# Helical minibinder variants against methionine sulfoxide reductase MsrB

A tryptophan in a surface loop was the landmark of this site on MsrB, the Pseudomonadota enzyme that repairs oxidized methionine. Around it lay a proline, two phenylalanines, small polar residues and several charged side chains. The binder was a 67-residue helical miniprotein. All structures and binding effects described here were inferred by computation, not observed in experiments.

Target sequence: MTLPSKDELRARLTPEQFRVTQKAGTEKPFNNAYNDCKEPGVYHCVCCDEPLYDAAHKFDSGTGWPSYFQPITATSVREKADRSLFMRARTEILCARCDAHLGHVFDDGPAPTGKRYCMNSASMVLKPADD

Starting binder: EETAREIARRVFNRNMDHLVSSFFERLEEAREKYRRGGISEAEFKRALARLRREYARQDRRIERLLQ

Modelled complex:
Amino acid sequence: MTLPSKDELRARLTPEQFRVTQKAGTEKPFNNAYNDCKEPGVYHCVCCDEPLYDAAHKFDSGTGWPSYFQPITATSVREKADRSLFMRARTEILCARCDAHLGHVFDDGPAPTGKRYCMNSASMVLKPADD
Amino acid sequence: EETAREIARRVFNRNMDHLVSSFFERLEEAREKYRRGGISEAEFKRALARLRREYARQDRRIERLLQ
């Protein structure tokens, strides 16, 4: 399956999904689709449908954004240094397949990984578990 | 010529981006202090509650720019 073009994404994605994934925007905390979501299933990249996070790895971080202690596989996401001249250095998380911006990862997460993958709901689509 | 609606949306977008970024930074600071043992769990929970309340107040103020 080929990767979607930017024109295809602009036509298919909402403005918010496009802003987050293609322009590295950050959605509002608390009022987003998955912050409070507890449904089982797999979160997929909204752009290329790559599986990213298993709901079983989701935890309540209190931050206002959906949080996971690990990606679904070690290669599902890619880390990139986020260069800011006047802000705290951060590690950006991208979809490993299509480089869509997903969010950031921090070292203040729970066991077993100690990691908190802080994701934008607008970058993902939850595919519910089969019955 | 930029319309009043376009100006309001641009101001809204800038203010909202600033609010979200500021919240994100303050949250990182509070979590780091707690992780390093610089504040107690009780102090940390109070800090989070203050940050959330301040965020909610500013969010309502900014949202009114589009009403």

Substitutions refer to the binder, and each variant was built on the running best and compared with it.

## 1. F23I+E29Q

In the binder's first helix, Phe23 rested against target Pro29, Phe30 and Trp65, while Glu29 formed a salt bridge with target Arg88. The pair of substitutions was computed to be unfavorable. Neither new residue kept a steady contact, although binder Leu48 now reached target Gly62. Losing the ring, the charge pair or both could explain the result.

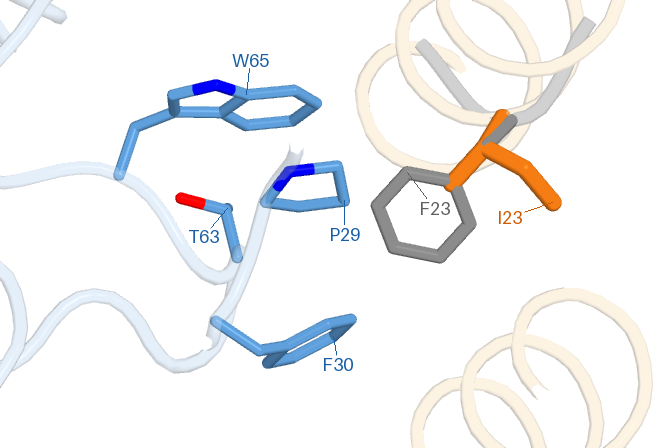
F23I beside target Pro29, Phe30, Thr63 and Trp65, with the old side chain gray, the new one orange and target residues blue. Dashes in these pictures mark polar contacts in a single prediction; the text follows the consensus of the predictions, so the two can differ.

## 2. D17P+R31S

Binder Asp17 paired with target Arg19. Further along the first helix, Arg31 hydrogen-bonded to the backbones of target Ser61 and Asp108, formed a salt bridge with Asp108 and lay against the like-charged Arg116. The result was a large predicted loss, and the binder could not be placed reliably. Proline may have disrupted the helix, and serine was probably too short to replace arginine's contacts.

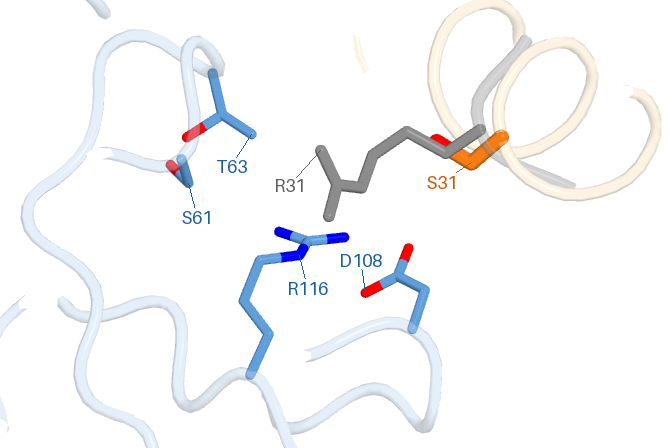
R31S, laid onto the earlier design's pose, with target Ser61, Thr63, Asp108 and Arg116.

## 3. E28D

Binder Glu28 lay against target Arg88 and Phe106 and formed a salt bridge with Arg90. Shortening it left predicted binding about the same. Asp28 paired with Arg88 instead, so one neighboring arginine apparently stood in for the other. The starting design remained the running best.

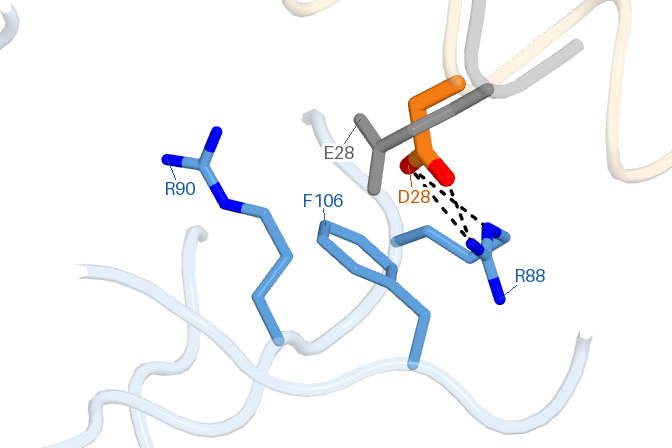
E28D with target Arg88, Arg90 and Phe106.

## 4. V20I+F24A

Binder Val20 touched target Thr26 and Pro29. One turn along, Phe24 contacted target Trp65, Arg90, His104 and Phe106. Together the substitutions were computed to be favorable, and both entered the running best. Ile20 sat against Thr26 and Lys28 of the target, while Ala24 only grazed Trp65. The contacts alone did not explain the gain. Isoleucine may have fitted better, or removing the ring may have eased crowding.

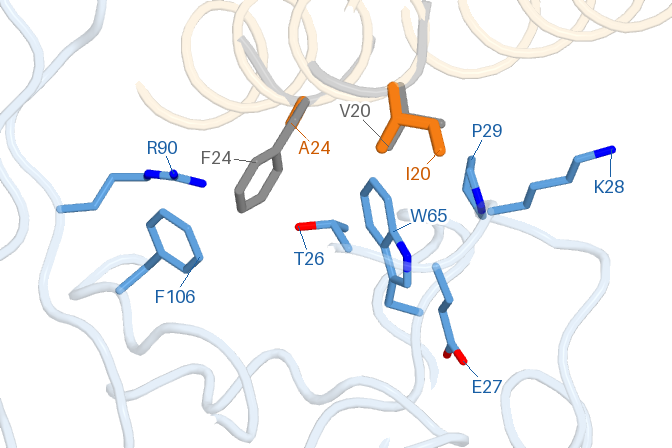
V20I+F24A with target residues including Thr26, Lys28, Trp65, Arg90 and Phe106.

## 5. E32K

Glu32, in the binder's first helix, leaned on target Arg88. Reversing its charge brought a predicted loss. Lys32 placed a positive charge near that arginine, making repulsion the likely cause. Binder Arg31 also lost a contact with target Thr63.

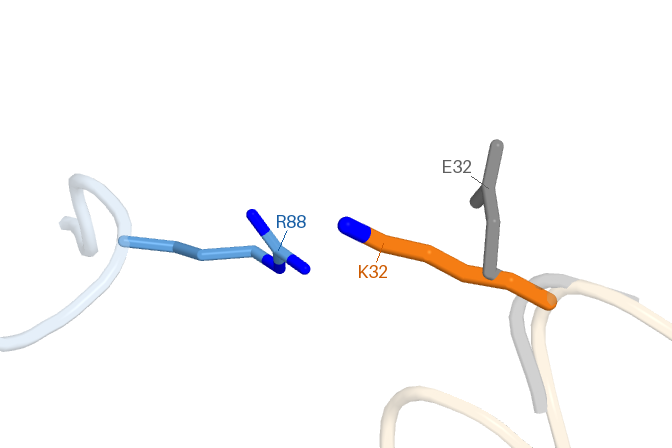
E32K beside target Arg88.

## 6. E29A

In the running best, binder Glu29 only brushed target Arg88. Alanine was computed to be neutral and was not retained. It made no lasting contact, suggesting that the original salt bridge was dispensable in this design.

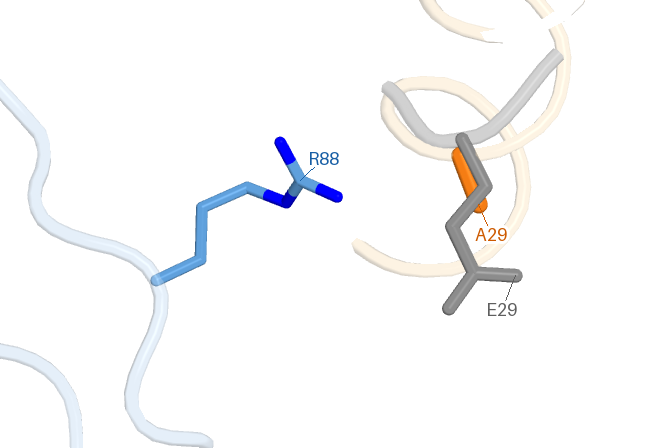
E29A beside target Arg88.

## 7. F23L

Binder Phe23 still spanned target Pro29, Phe30 and Trp65. Leucine in its place was computed to be strongly unfavorable. It reached only Pro29, and binder Arg31 lost touch with target Thr63. As with isoleucine earlier, hydrophobicity alone seemed insufficient: this patch apparently needed the broad face of a ring.

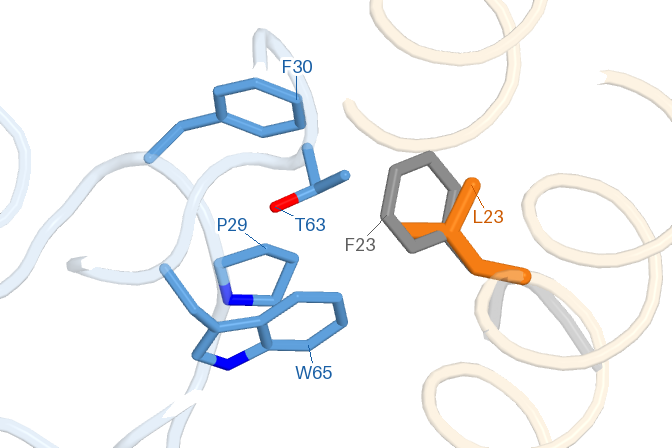
F23L with target Pro29, Phe30, Thr63 and Trp65.

## 8. I20D

Binder Ile20 lay against target Thr26 and Lys28. A large predicted loss followed its replacement with aspartate. The binder adopted a different pose, with Asp20 touching target Arg90. The original site probably suited a nonpolar side chain better than a carboxylate, which is costly to strip of water.

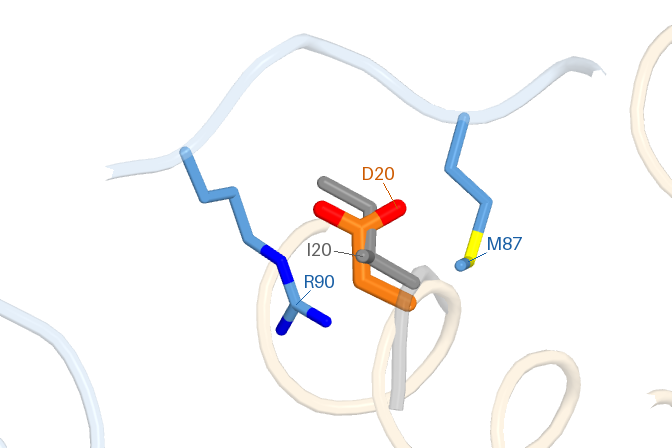
I20D with target Met87 and Arg90, the old binder laid onto the new pose.

## 9. L27T

Leu27, in the binder's first helix, contacted target Thr63 and Trp65. Threonine gave a predicted gain and was carried forward. Thr27 made only marginal contact with Thr63, which now met binder Phe23 and no longer Arg31. The smaller side chain may have let this target loop settle against the ring.

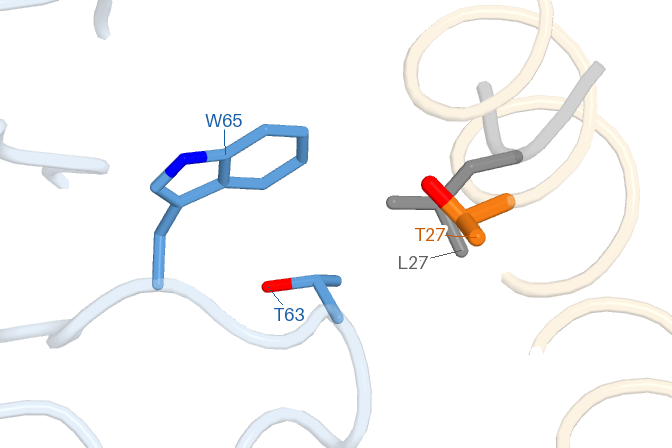
L27T with target Thr63 and Trp65.

## 10. E28D+R31Q

Binder Glu28 paired with target Arg90 and touched Phe106, while Arg31 held its backbone hydrogen bonds and its salt bridge to target Asp108. This combination was computed to be unfavorable. Asp28 kept the Phe106 contact and paired with target Arg116. Gln31 touched target Thr63, Asp108 and Arg116 without arginine's polar bonds, and binder Ile20 lost a contact with target Trp65. R31Q was the likelier cause, although E28D had been neutral only in an earlier background.

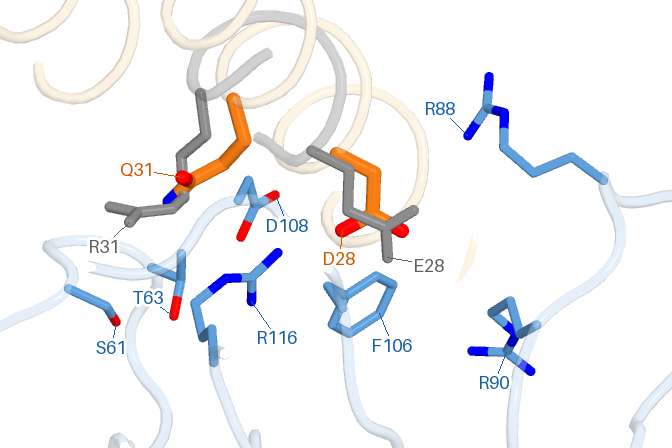
E28D+R31Q with target residues including Ser61, Arg90, Phe106, Asp108 and Arg116.

## 11. F23Y+R31Y

Binder Phe23 now covered target Pro29, Phe30, Thr63 and Trp65, and Arg31 lay against target Ser61, Asp108 and Arg116. The two tyrosines produced a predicted gain and joined the running best.

Tyr23 kept its predecessor's contacts and added a hydrogen bond to the backbone of target Thr63. Tyr31 gave up the bonds to Asp108 but retained the one to the Ser61 backbone, resting against all three earlier partners and Thr63. Binder Thr27 also closed onto Thr63. The new hydrogen bond, the ring packing and the removal of a positive charge beside Arg116 could each have contributed.

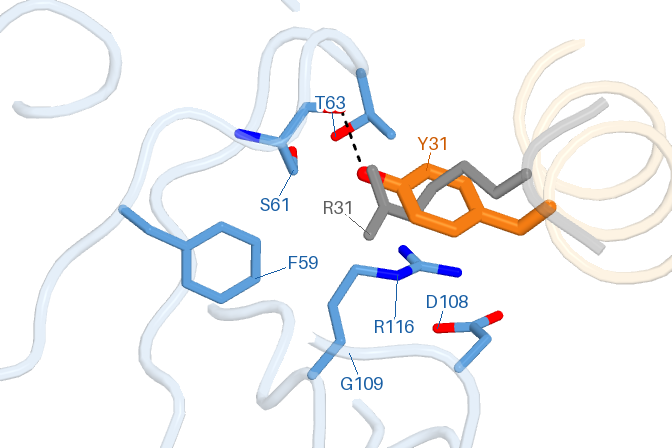
R31Y with target residues including Ser61, Thr63, Asp108 and Arg116.

## 12. Y31F

Binder Tyr31 hydrogen-bonded to the backbone of target Ser61 and touched Thr63, Asp108 and Arg116. Removing its hydroxyl made little predicted difference, and tyrosine stayed. Phe31 kept the packing without the hydrogen bond, while binder Thr27 lost its contact with target Thr63. The ring appeared to matter more than the hydroxyl.

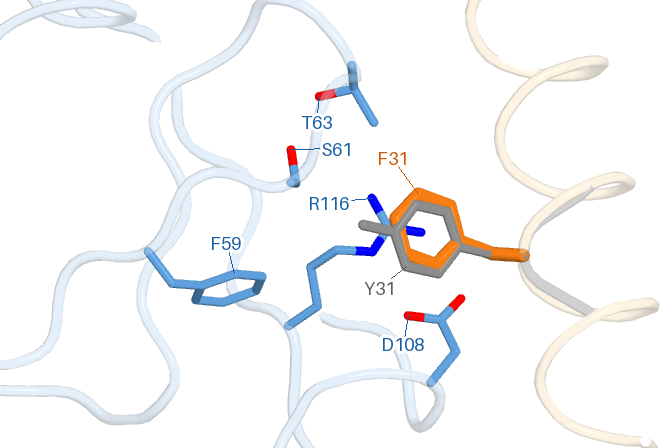
Y31F with target Phe59, Ser61, Thr63, Asp108 and Arg116.

## 13. Y31E+L48Y

Binder Tyr31 sat between the target's Ser61 and Asp108 loops, and Leu48, in the second helix, touched target Gly62. The variant was computed to be highly unfavorable. Its pose changed, leaving Glu31 without a stable partner and Tyr48 against target Leu85 and Phe86. Glutamate may have been repelled by Asp108, or tyrosine may have been too bulky beside Gly62.

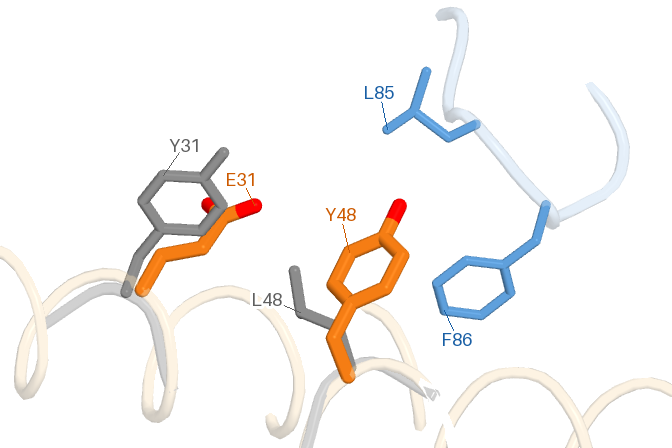
Y31E+L48Y with target Leu85 and Phe86, the old binder laid onto the new pose.

## 14. Y23D

Binder Tyr23 covered the patch around target Trp65 and bonded to the Thr63 backbone. Aspartate caused a large predicted loss, and no dependable pose emerged. A short, charged side chain presumably could neither cover this largely nonpolar surface nor reach the same backbone partner.

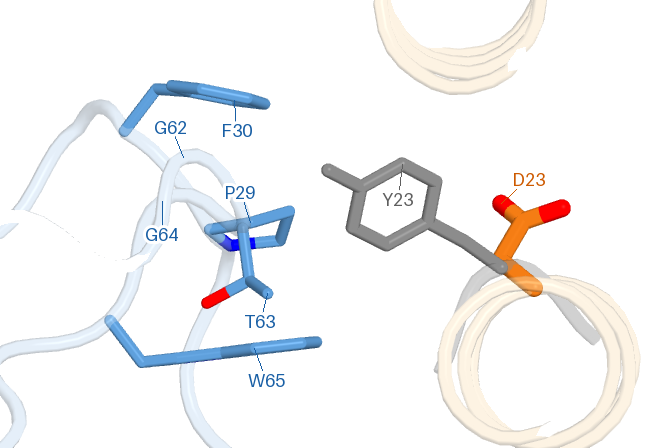
Y23D, laid onto the earlier design's pose, with target residues including Pro29, Phe30, Thr63 and Trp65.

## 15. Y23F+R52K

Binder Tyr23, bonded to target Thr63, shared target Phe30 with Arg52 of the second helix. These conservative substitutions were computed to be strongly unfavorable. Lys52 still touched Phe30, but Phe23 lost all contact with Thr63, and binder Tyr31 lost its bond to target Ser61. New hydrogen bonds from binder Arg35 to the backbones of target Asp108 and Gly109 evidently did not compensate. The hydroxyl at position 23 may have steadied the interface, though an effect of Lys52 could not be excluded.

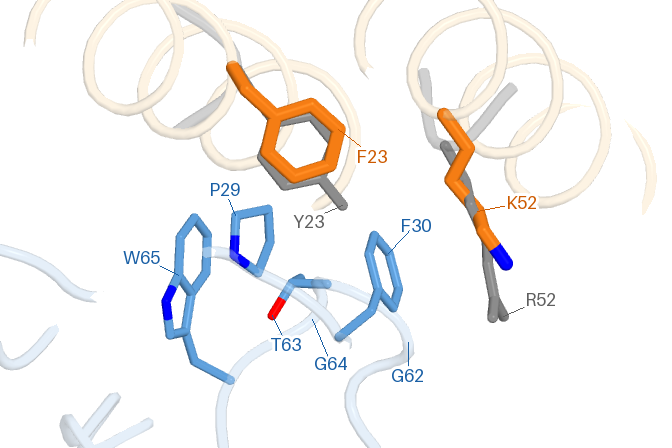
Y23F+R52K in a close-up with target residues including Pro29, Phe30, Thr63 and Trp65.

## 16. E28W+Y31H

Binder Glu28 formed salt bridges with target Arg88 and Arg90 and touched Phe106, while Tyr31 lay against target Ser61, Thr63, Asp108 and Arg116. Predicted binding was essentially unchanged, so neither substitution was kept. Trp28 rested on the same three residues as the glutamate. His31 retained the Ser61 hydrogen bond but lost Thr63, and binder Arg35 bonded to the backbone of target Asp107. Aromatic packing may have replaced the salt bridges, or opposing effects may have canceled.

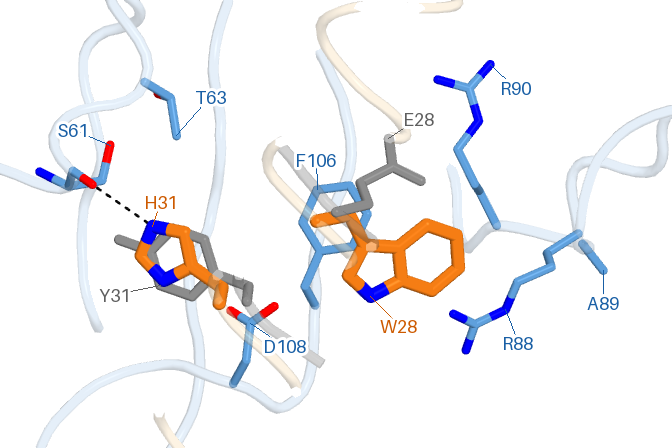
E28W+Y31H with target residues including Ser61, Arg88, Arg90, Phe106 and Asp108.

## The overall best design

Variant 11 ranked best, carrying V20I+F23Y+F24A+L27T+R31Y. It showed a large predicted gain over the start and had a confidently modelled interface.

Final binder: EETAREIARRVFNRNMDHLISSYAERTEEAYEKYRRGGISEAEFKRALARLRREYARQDRRIERLLQ

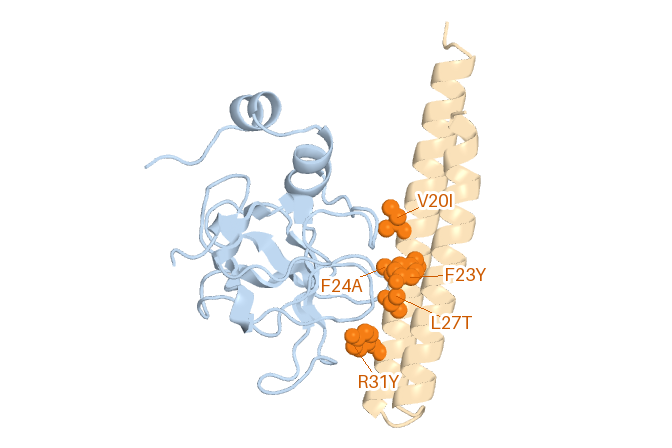
The final complex, with the target pale blue, the binder pale orange and side chains that differ from the start as orange spheres.

## What the predictions favored

The first helix carried most of the interface. At binder position 23, the predictions favored an aromatic ring over target Pro29, Phe30 and Trp65, with tyrosine also reaching the Thr63 backbone. Position 31 suited a ring against target Ser61, Asp108 and Arg116, and its hydroxyl was optional. Nonpolar isoleucine at 20 and small residues at 24 and 27 completed this face, although Ile20 and Ala24 were introduced only together.

Binder position 28, facing the target's arginines, was more permissive, and position 29 needed no charge. The second helix supplied contacts to target Gly62, Phe30 and Pro29 through Leu48, Arg52 and Tyr55, plus salt bridges from binder Asp59 and Glu63 to target Lys28, none tested alone.

The predictions argued against aliphatic or acidic residues at binder position 23, aspartate at 20 and a positive charge at 32. Serine, glutamine and glutamate at 31, proline at 17, tyrosine at 48 and lysine at 52 also warranted caution, but each appeared only in an unfavorable pair.